Side-chain replacements in a minibinder against Hymenobacter hydroxymethylpyrimidine kinase

Target, hydroxymethylpyrimidine kinase from Hymenobacter: MRPYVLTIAGFDPSAGAGVLADVKTLEASSVYGLAVCTALTVQTDAVFERVRWVPLADVQDQIRPLLARFEVGFVKEVGLIEGLLLLLELLQWLRAQNPHIQVIWDPVLQATAGYKFHPQPDPQLLQATCQELALIAPNRPEALRLCPAATTEAAAETLAAQCPVLLKGGHAAGALATDVLLAAGQRHAFGAPRLPHGAKHGSGCVLSAAVLARLALGDDLPAACRAGKAYTTRFLASNDTLLGYHSRI

Starting binder: MTEEEKKKLREEFFEEIPKQYKELLEYAAWVLEGNPSEETIQEVAELFAEFAEYVKMRAKEAWG

Structure prediction before any mutation:
């Protein structure tokens, strides 16, 4: 019997990221992925041009019948760091629908603006958001955006004081590509061999969706992250292009 | 490969490898400070082994 999980993300026409990548990952991981679209994008695997956002009320309208029809205990939300107020409103609404829902947040820097430097989000708003989450899965630039610090490690520690953090190292320069889970006072490392084609479009989405799937199958957080990293490593090794292949586990 | 190309690879090696190793050491220390499981200790050891292979590859390109 496959559990139902929900991904709330944008629509990427290349299917390399967003709801399509998440559903492919979830299906390959033997869970049934339900999807709700937050945005229509104009993009490929190599170029991002623009986005048209779906209003929060319409997002909620899409979610409501799914929660009424299916037992959903695990949700992945892909949301902009710059959109914390809307994210918090959505998260609080989800908890009101079912207080047992566990949400992982895959934070995203705004790609359409092309900007890299944005003020730190309101710390009180971030803290409130973290209280609604089972996991935050930032890459290294996203961690620094959420909690500016001298190092990404320090940023991750600051976040981890508020909820579990999976720090994704896929964007790190150099020879290292290691993810670290900070949870319950521990740091769990998930290493991967260096890959000839180490970058693929949507690899962060793939990782967080694979983690979601394992949580829904009953793994604890460290085991889910380890299995999700293994899945993502196979995805990264699957071909020589920016659009990786999904293989069932 | 020309001598000029090899010289460039050697310059890059000396500029990049020590910095990358320092980052690996600092990263490993940070991970191990966090009350690691046996699996995490093994993962850190694998990172050092992989870095050694990477250094070997870079050195062969520049001098071999």
């Amino acid at each position: 019997m496959r559990p139902y999980v929900l991904t709330i993300a944008g629509f990427d026409p290349s299917a390399g990221a967003g709801v399509l990548a998440d559903v492919k990952t979830l299906e390959a991981s033997s869970v049934y992925g339900l999807a709700v679209c937050t945005a229509l994008t104009v993009q490929t695997d190599a170029v991002f041009e623009r986005v048209r956002w779906v209003p929060l009320a319409d997002v909620q309208d899409q979610i409501r019948p799914l929660l009424a029809r299916f037992e959903v205990g695990f949700v992945k939300e892909v949301g902009l760091i710059e959109g914390l107020l809307l994210l918090l409103e959505l998260l609080q609404w989800l908890r009101a629908q079912n207080p047992h829902i566990q949400v992982i947040w895959d934070p995203v820097l705004q790609a359409t603006a092309g900007y890299k430097f944005h003020p730190q989000p309101d710390p009180q708003l971030l803290q409130a958001t973290c209280q609604e989450l089972a996991l935050i899965a930032p890459n290294r630039p996203e961690a620094l955006r959420l909690c500016p610090a001298a190092t990404t490690e320090a940023a991750a520690e600051t976040l981890a004081a508020q909820c579990p953090v999976l720090l994704k190292g896929g964007h790190a320069a150099g020879a290292l590509a290691t993810d670290v889970l900070l949870a319950a006072g521990q740091r769990h490392a998930f290493g991967a061999p260096r890959l000839p084609h180490g970058a693929k479009h949507g690899s962060g989405c793939v990782l967080s969706a694979a983690v979601l799937a394992r949580l829904a199958l009953g793994d604890d957080l460290p085991a889910a992250c380890r299995a999700g990293k293994a899945y993502t490593t196979r995805f990264l090794a699957s071909n020589d292009t920016l659009l990786g292949y999904h293989s069932r586990i | 490969m020309t001598e000029e190309e090899k010289k460039k690879l050697r310059e890059e090696f000396f500029e990049e490898i020590p910095k990358q190793y320092k980052e690996l050491l600092e990263y490993a220390a940070w991970v191990l400070e966090g009350n690691p499981s046996e699996e995490t200790i093994q993962e850190v050891a694998e990172l050092f082994a992989e870095f050694a292979e990477y250094v070997k590859m870079r050195a062969k390109e520049a001098w071999g």

Every structure and outcome described here was predicted by computer rather than measured.

1. In silico, the affinity of the E43I variant improved over the starting design. E43, on binder helix 2, had rested against target A189 and hydrogen-bonded to the backbone of target G191. Isoleucine kept only the A189 contact, and the binder shifted, giving up contacts made by its L24, Y27 and G34. A nonpolar side chain may have suited this target strand, although the shift made the cause hard to isolate. This variant became the baseline, the design on which further replacements were made.

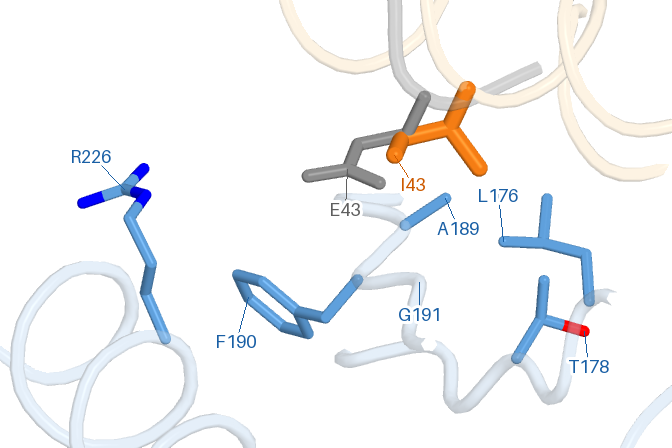
E43I near target A189 and G191, with the old side chain in gray, the new one in orange and target residues in blue. Only one of the repeated predictions is pictured each time, with dashes for its possible hydrogen bonds; the text goes by what most predictions agree on, which may be fewer bonds.

2. The predicted effect of I43W with Y54P was weaker binding. On binder helix 2, I43 had touched target A189, and Y54 had lain against target A173 and G174. The variant could not be placed reliably on the target. Tryptophan may have been too bulky, and proline tends to disrupt helices, but neither was tested alone. Both were dropped.

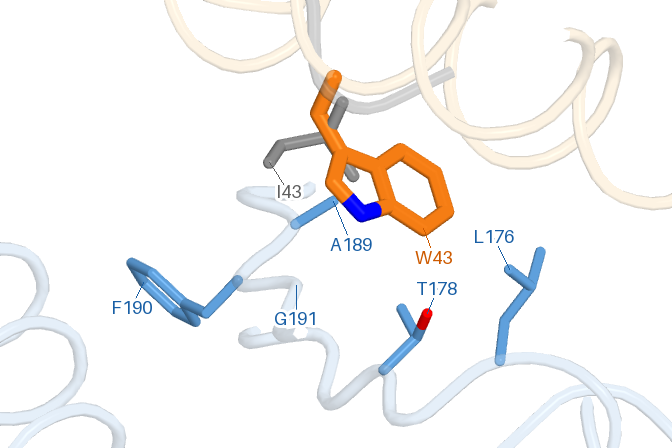
I43W beside target A189, F190 and G191.

3. With E33W, binding was predicted to be severely compromised. E33, in the loop between the binder's helices, had leaned on target R187 and formed a salt bridge with it. Tryptophan put a large neutral ring in place of that negative charge, a plausible reason why no dependable binding arrangement emerged. The baseline kept E33.

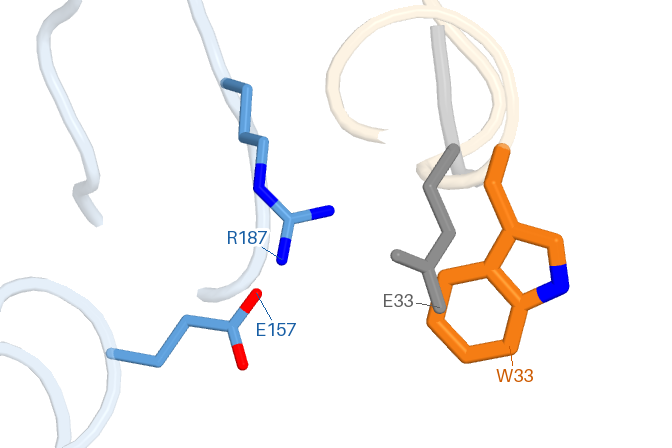
E33W near target E157 and R187, with the variant laid onto the earlier design's pose.

4. Against a variant carrying Y27E and E33K, the baseline was expected to be by far the better binder. Y27, on binder helix 1, had touched target G170 and hydrogen-bonded to target T178, while binder E33 had paired with target R187. The new complex was too uncertain to interpret. Lysine could have repelled the arginine, and glutamate lacked the tyrosine's broad ring, so either might have contributed. Neither was kept.

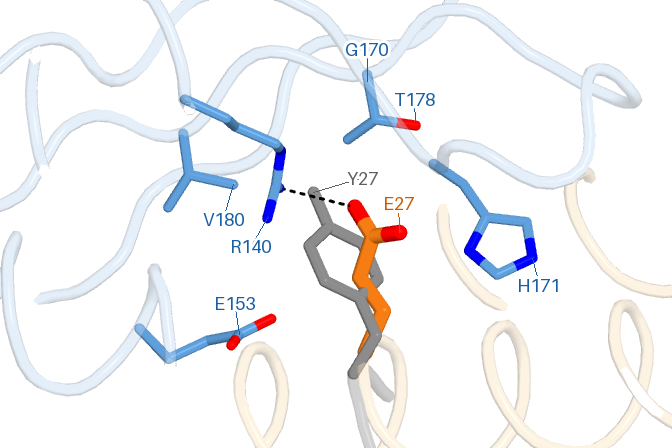
Y27E among target E153, G170, T178 and V180.

5. The Y27L and E50L variant gained predicted affinity. Binder L27 lay against target T178, without the tyrosine's hydrogen bond or its contact with target G170. On binder helix 2, E50 had touched target A175 and L176, whereas L50 met target L176 and P193, a sensible hydrophobic match. Binder L24, W30 and V31 also picked up contacts with target L176, L167 and V180, respectively. Better nonpolar packing may have outweighed the loss of the salt bridge from binder E33 to target R187. Both leucines entered the baseline.

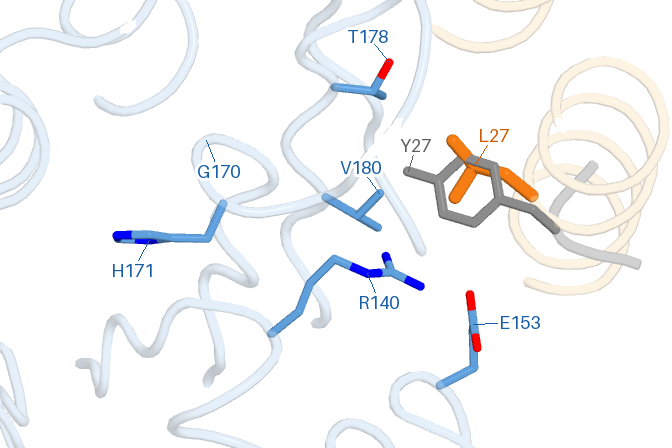
Y27L among target G170, H171, T178 and V180.

6. Under P36S, computed affinity moved sharply downward. P36, in the binder's loop, had only grazed target R187, so direct contact did little to explain the result, and the serine variant had no trustworthy placement. Because proline restricts the backbone, it may have held the loop in a shape that suited the target. P36 stayed.

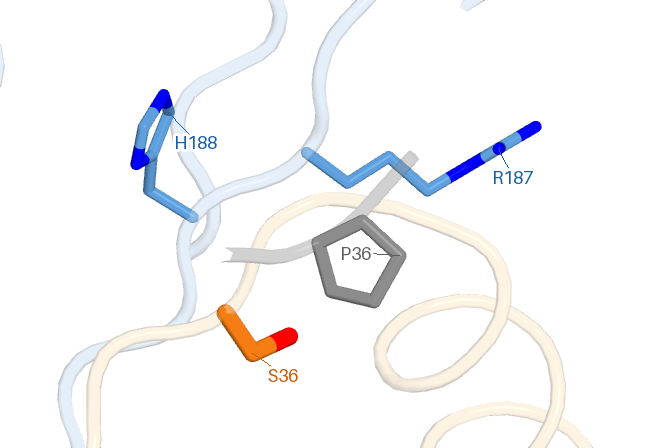
P36S near target R187 and H188.

7. Modelled affinity for the E39S variant declined relative to the baseline. E39, on binder helix 2, had lain against target R226 in a salt bridge, whereas the short, neutral serine hardly reached it. Hydrogen bonds from binder G34 and T40 to the backbone of target R187 and A189 also disappeared. Binder E33 regained its bridge to target R187 but came near the like charge of target E157. The lost pairing with R226 was a likely cause, and E39 was retained.

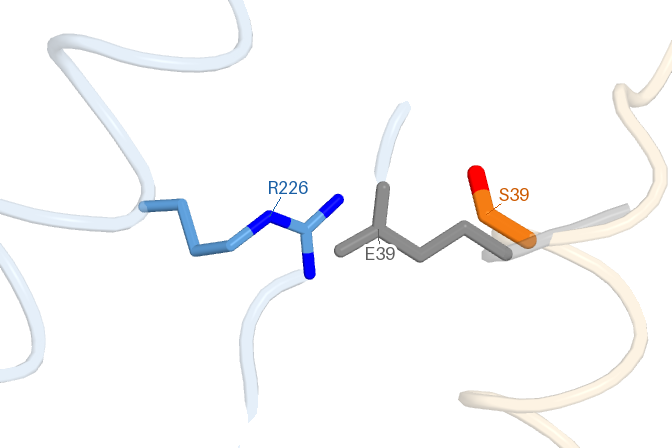
E39S beside target R226.

8. The expected consequence of E33Q with F51V was much weaker binding. In this baseline, the binder's loop residue E33 made only glancing contact with target R187, and F51 on binder helix 2 rested on target A175. The variant yielded no reliable complex. Removing the charge, shrinking the aromatic side chain or introducing valine, which is less suited to helices, could each have mattered. The pair was discarded.

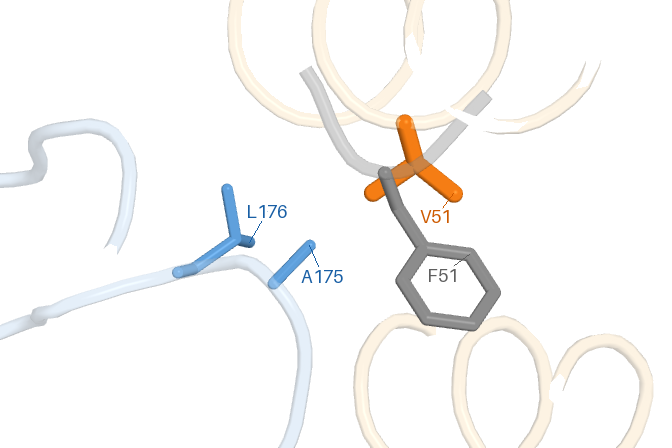
F51V beside target A175 and L176.

9. Making G34P and L50A together was predicted to impair binding. G34, in the binder's loop, had shared a backbone hydrogen bond with target R187. Proline, which is rigid and has no amide hydrogen, merely brushed target G185 and R187. On binder helix 2, alanine scarcely reached target L176 and lost the leucine's contact with target P193. A new backbone hydrogen bond between binder E33 and target R187 apparently did not compensate, and the baseline stood.

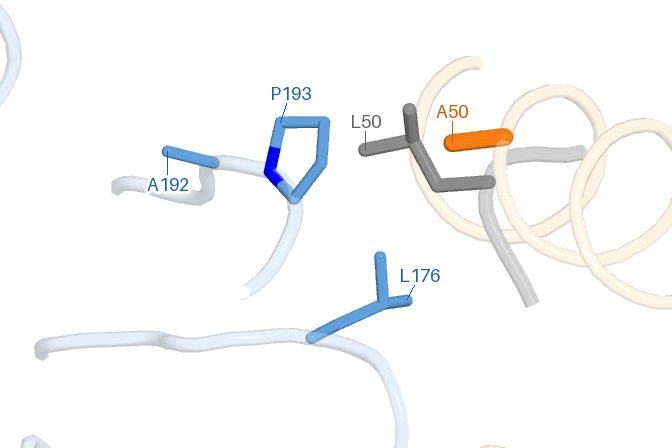
L50A near target L176, A192 and P193.

10. With E33Q alone, the baseline was expected to remain the better binder. Glutamate and glutamine both only skimmed target R187, but binder G34 lost its backbone hydrogen bond to that residue, and binder E39 no longer nestled against target R226. The charge may have helped position the loop even without a steady salt bridge. The decline was smaller than in variant 8, suggesting that F51V had added harm there. E33 was kept.

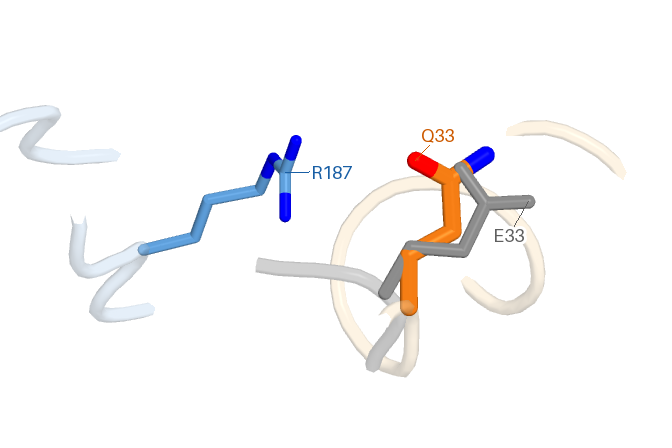
E33Q beside target R187.

11. The S37R and E39D variant lost affinity in the prediction. Position 37, in the binder's loop, made marginal contact with target Q186 as either serine or arginine. On binder helix 2, D39 had no consistent partner, whereas E39 had bridged to target R226. Binder L24, W30 and V31 also lost nonpolar contacts, although Q20 and L50 gained others. Aspartate has glutamate's charge but is one carbon shorter, so reach may have mattered, though the effect of S37R could not be separated. Neither was carried forward.

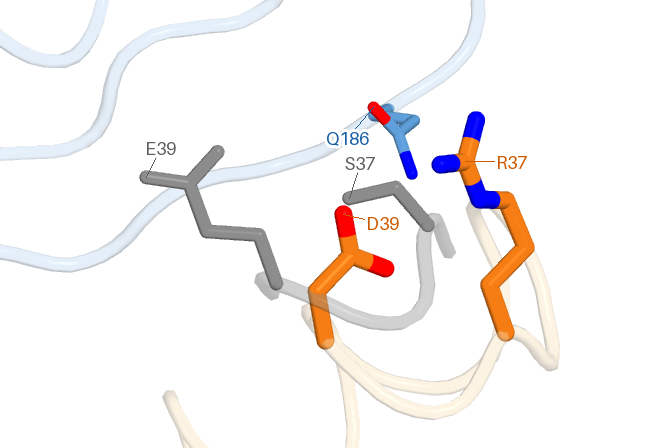
E39D and S37R with target Q186, with the old binder laid onto the new pose.

12. Under V31D and G34N, predicted affinity fell steeply. V31, on binder helix 1, had sat against target V180, and the binder's loop residue G34 had hydrogen-bonded to the backbone of target R187. How the variant would sit was unclear. Aspartate may have brought a charge against a nonpolar surface, and asparagine may have crowded the loop. The baseline was unchanged.

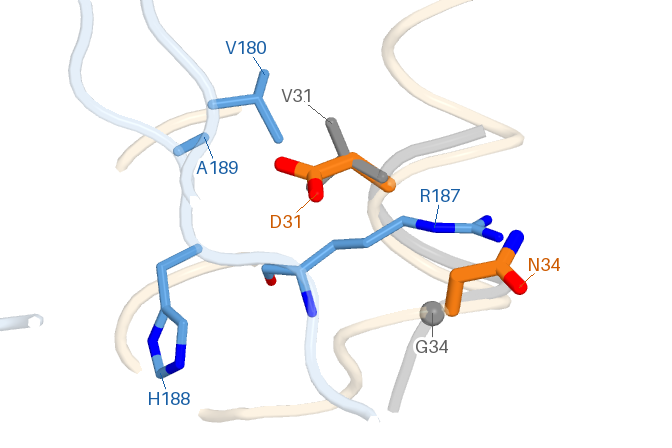
V31D and G34N near target V180 and R187, with the variant laid onto the earlier design's pose.

13. In silico, the L27Y and V31I variant improved on the baseline's affinity. On binder helix 1, L27 had touched only target T178. Tyrosine hydrogen-bonded to that residue and also reached target G170, H171 and V180. Binder I31 kept the valine's contact with target V180 and extended to A189. Binder Q20 and L24 gained backbone hydrogen bonds with target H171, while contacts with target L176 and L167 were lost. The larger side chains may have filled the interface better, but neither could be credited alone. Both joined the baseline.

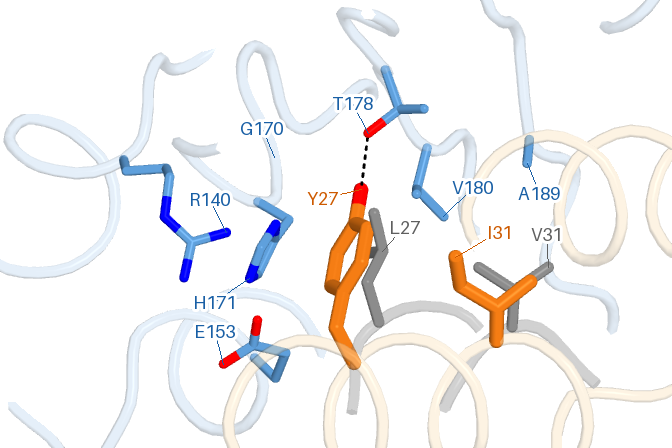
L27Y and V31I among target H171, T178, V180 and A189.

14. For T40I with I43E, both on binder helix 2, the predicted effect was stronger binding. T40 had touched target H188 and A189 and hydrogen-bonded to the A189 backbone, whereas I40 lay along target Q186, R187 and H188. Binder I43 had rested on target A189 and G191. Glutamate there took over the bond to the A189 backbone, hydrogen-bonded to target H188 and formed a salt bridge with target R226. Binder helix 1 also rearranged its contacts, losing the hydrogen bonds to target H171. Glutamate had been outperformed at this position in variant 1, so its value probably depended on its neighbors. Both replacements were kept.

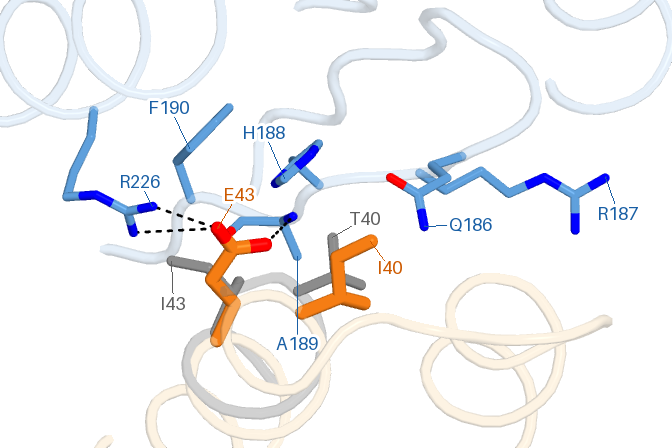
I43E and T40I near target Q186, H188, A189 and R226, with the old binder laid onto the new pose.

15. With I17M and K19E, binding was expected to be greatly compromised. Neither position, both on binder helix 1, had a lasting target contact before or after. Binder Q20 lost its contact with target A175, but that hardly explained so large a decline. Both replacements were rejected.

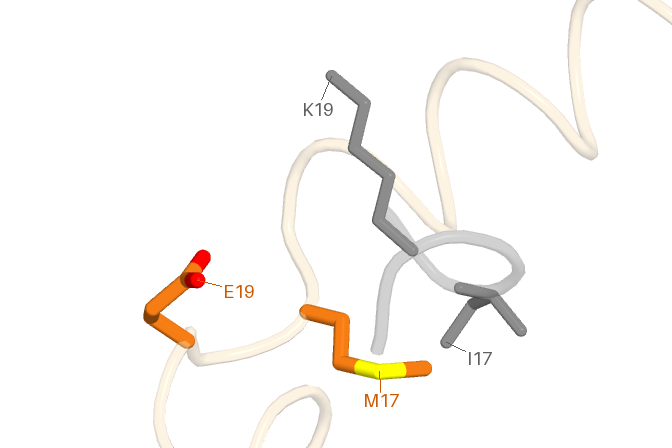
I17M and K19E, with the old binder laid onto the new pose and no target residue close enough to be drawn.

16. With Y27L, the baseline was predicted to be outperformed as a binder. Y27, on binder helix 1, had by then lost its hydrogen bond to target T178 and simply lay against target E153, T178 and V180. Leucine touched only T178, so added contact did not explain the gain. A compact nonpolar side chain may have fitted more easily. The result also hinted that V31I had driven the improvement in variant 13, though the surroundings had since changed. L27 was adopted.

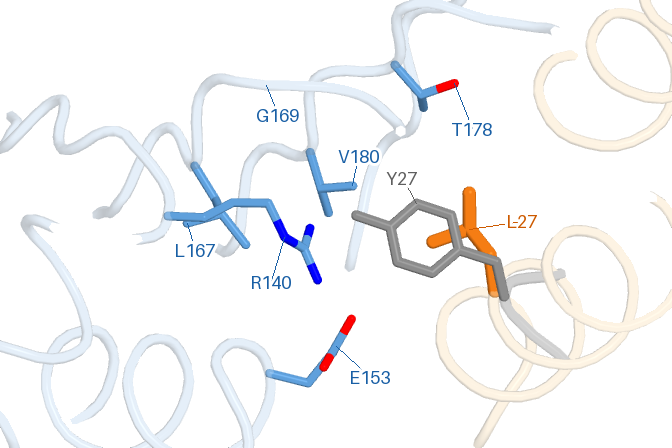
Y27L among target E153, T178 and V180.

Variant 16 was the best design overall, with far better predicted binding than the start and a confidently modelled interface. Its net replacements were Y27L, V31I, T40I and E50L.

Final binder: MTEEEKKKLREEFFEEIPKQYKELLELAAWILEGNPSEEIIQEVAELFALFAEYVKMRAKEAWG

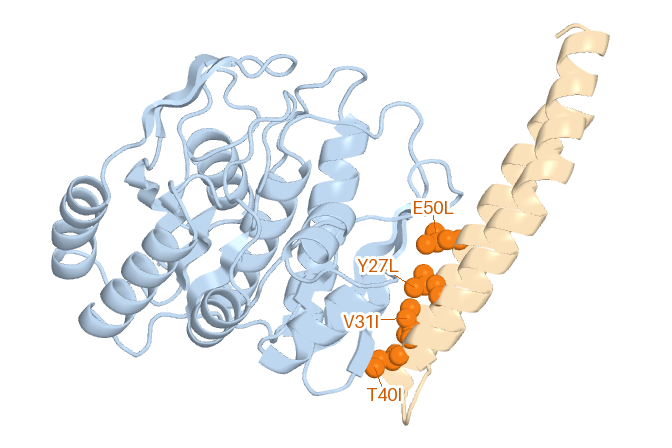
The whole final complex, with the target in pale blue, the binder in pale orange and side chains that differ from the start as orange spheres.

The predictions favored a binder that laid nonpolar side chains across the target's strands and neighboring loops. On binder helix 1, these were leucine at 27 against target T178 and isoleucine at 31 against target R187 and A189. On binder helix 2, they were isoleucine at 40 along target Q186 to H188 and leucine at 50 against target L176 and G191 to P193. Of these replacements, only Y27L was tested alone. Binder W30 spanned target E153, E157, V180, L182 and R187, and binder L47 covered target L176, T178 and A189, though neither was varied. Binder Q20, F51 and Y54 gathered around target A175.

The predictions also favored glutamates facing the target's arginines: binder E33 for target R187, and binder E39 and E43 for target R226, with E43 succeeding alongside I40. They disfavored removing the charge at binder position 33 or 39 and exchanging loop residue P36 for serine. Paired replacements further argued against a shorter acid at 39, acids at 27 or 31, smaller side chains at 50 or 51, tryptophan at 43, proline at 54 and the loss of G34. Even I17M with K19E, away from direct contact, was strongly disfavored.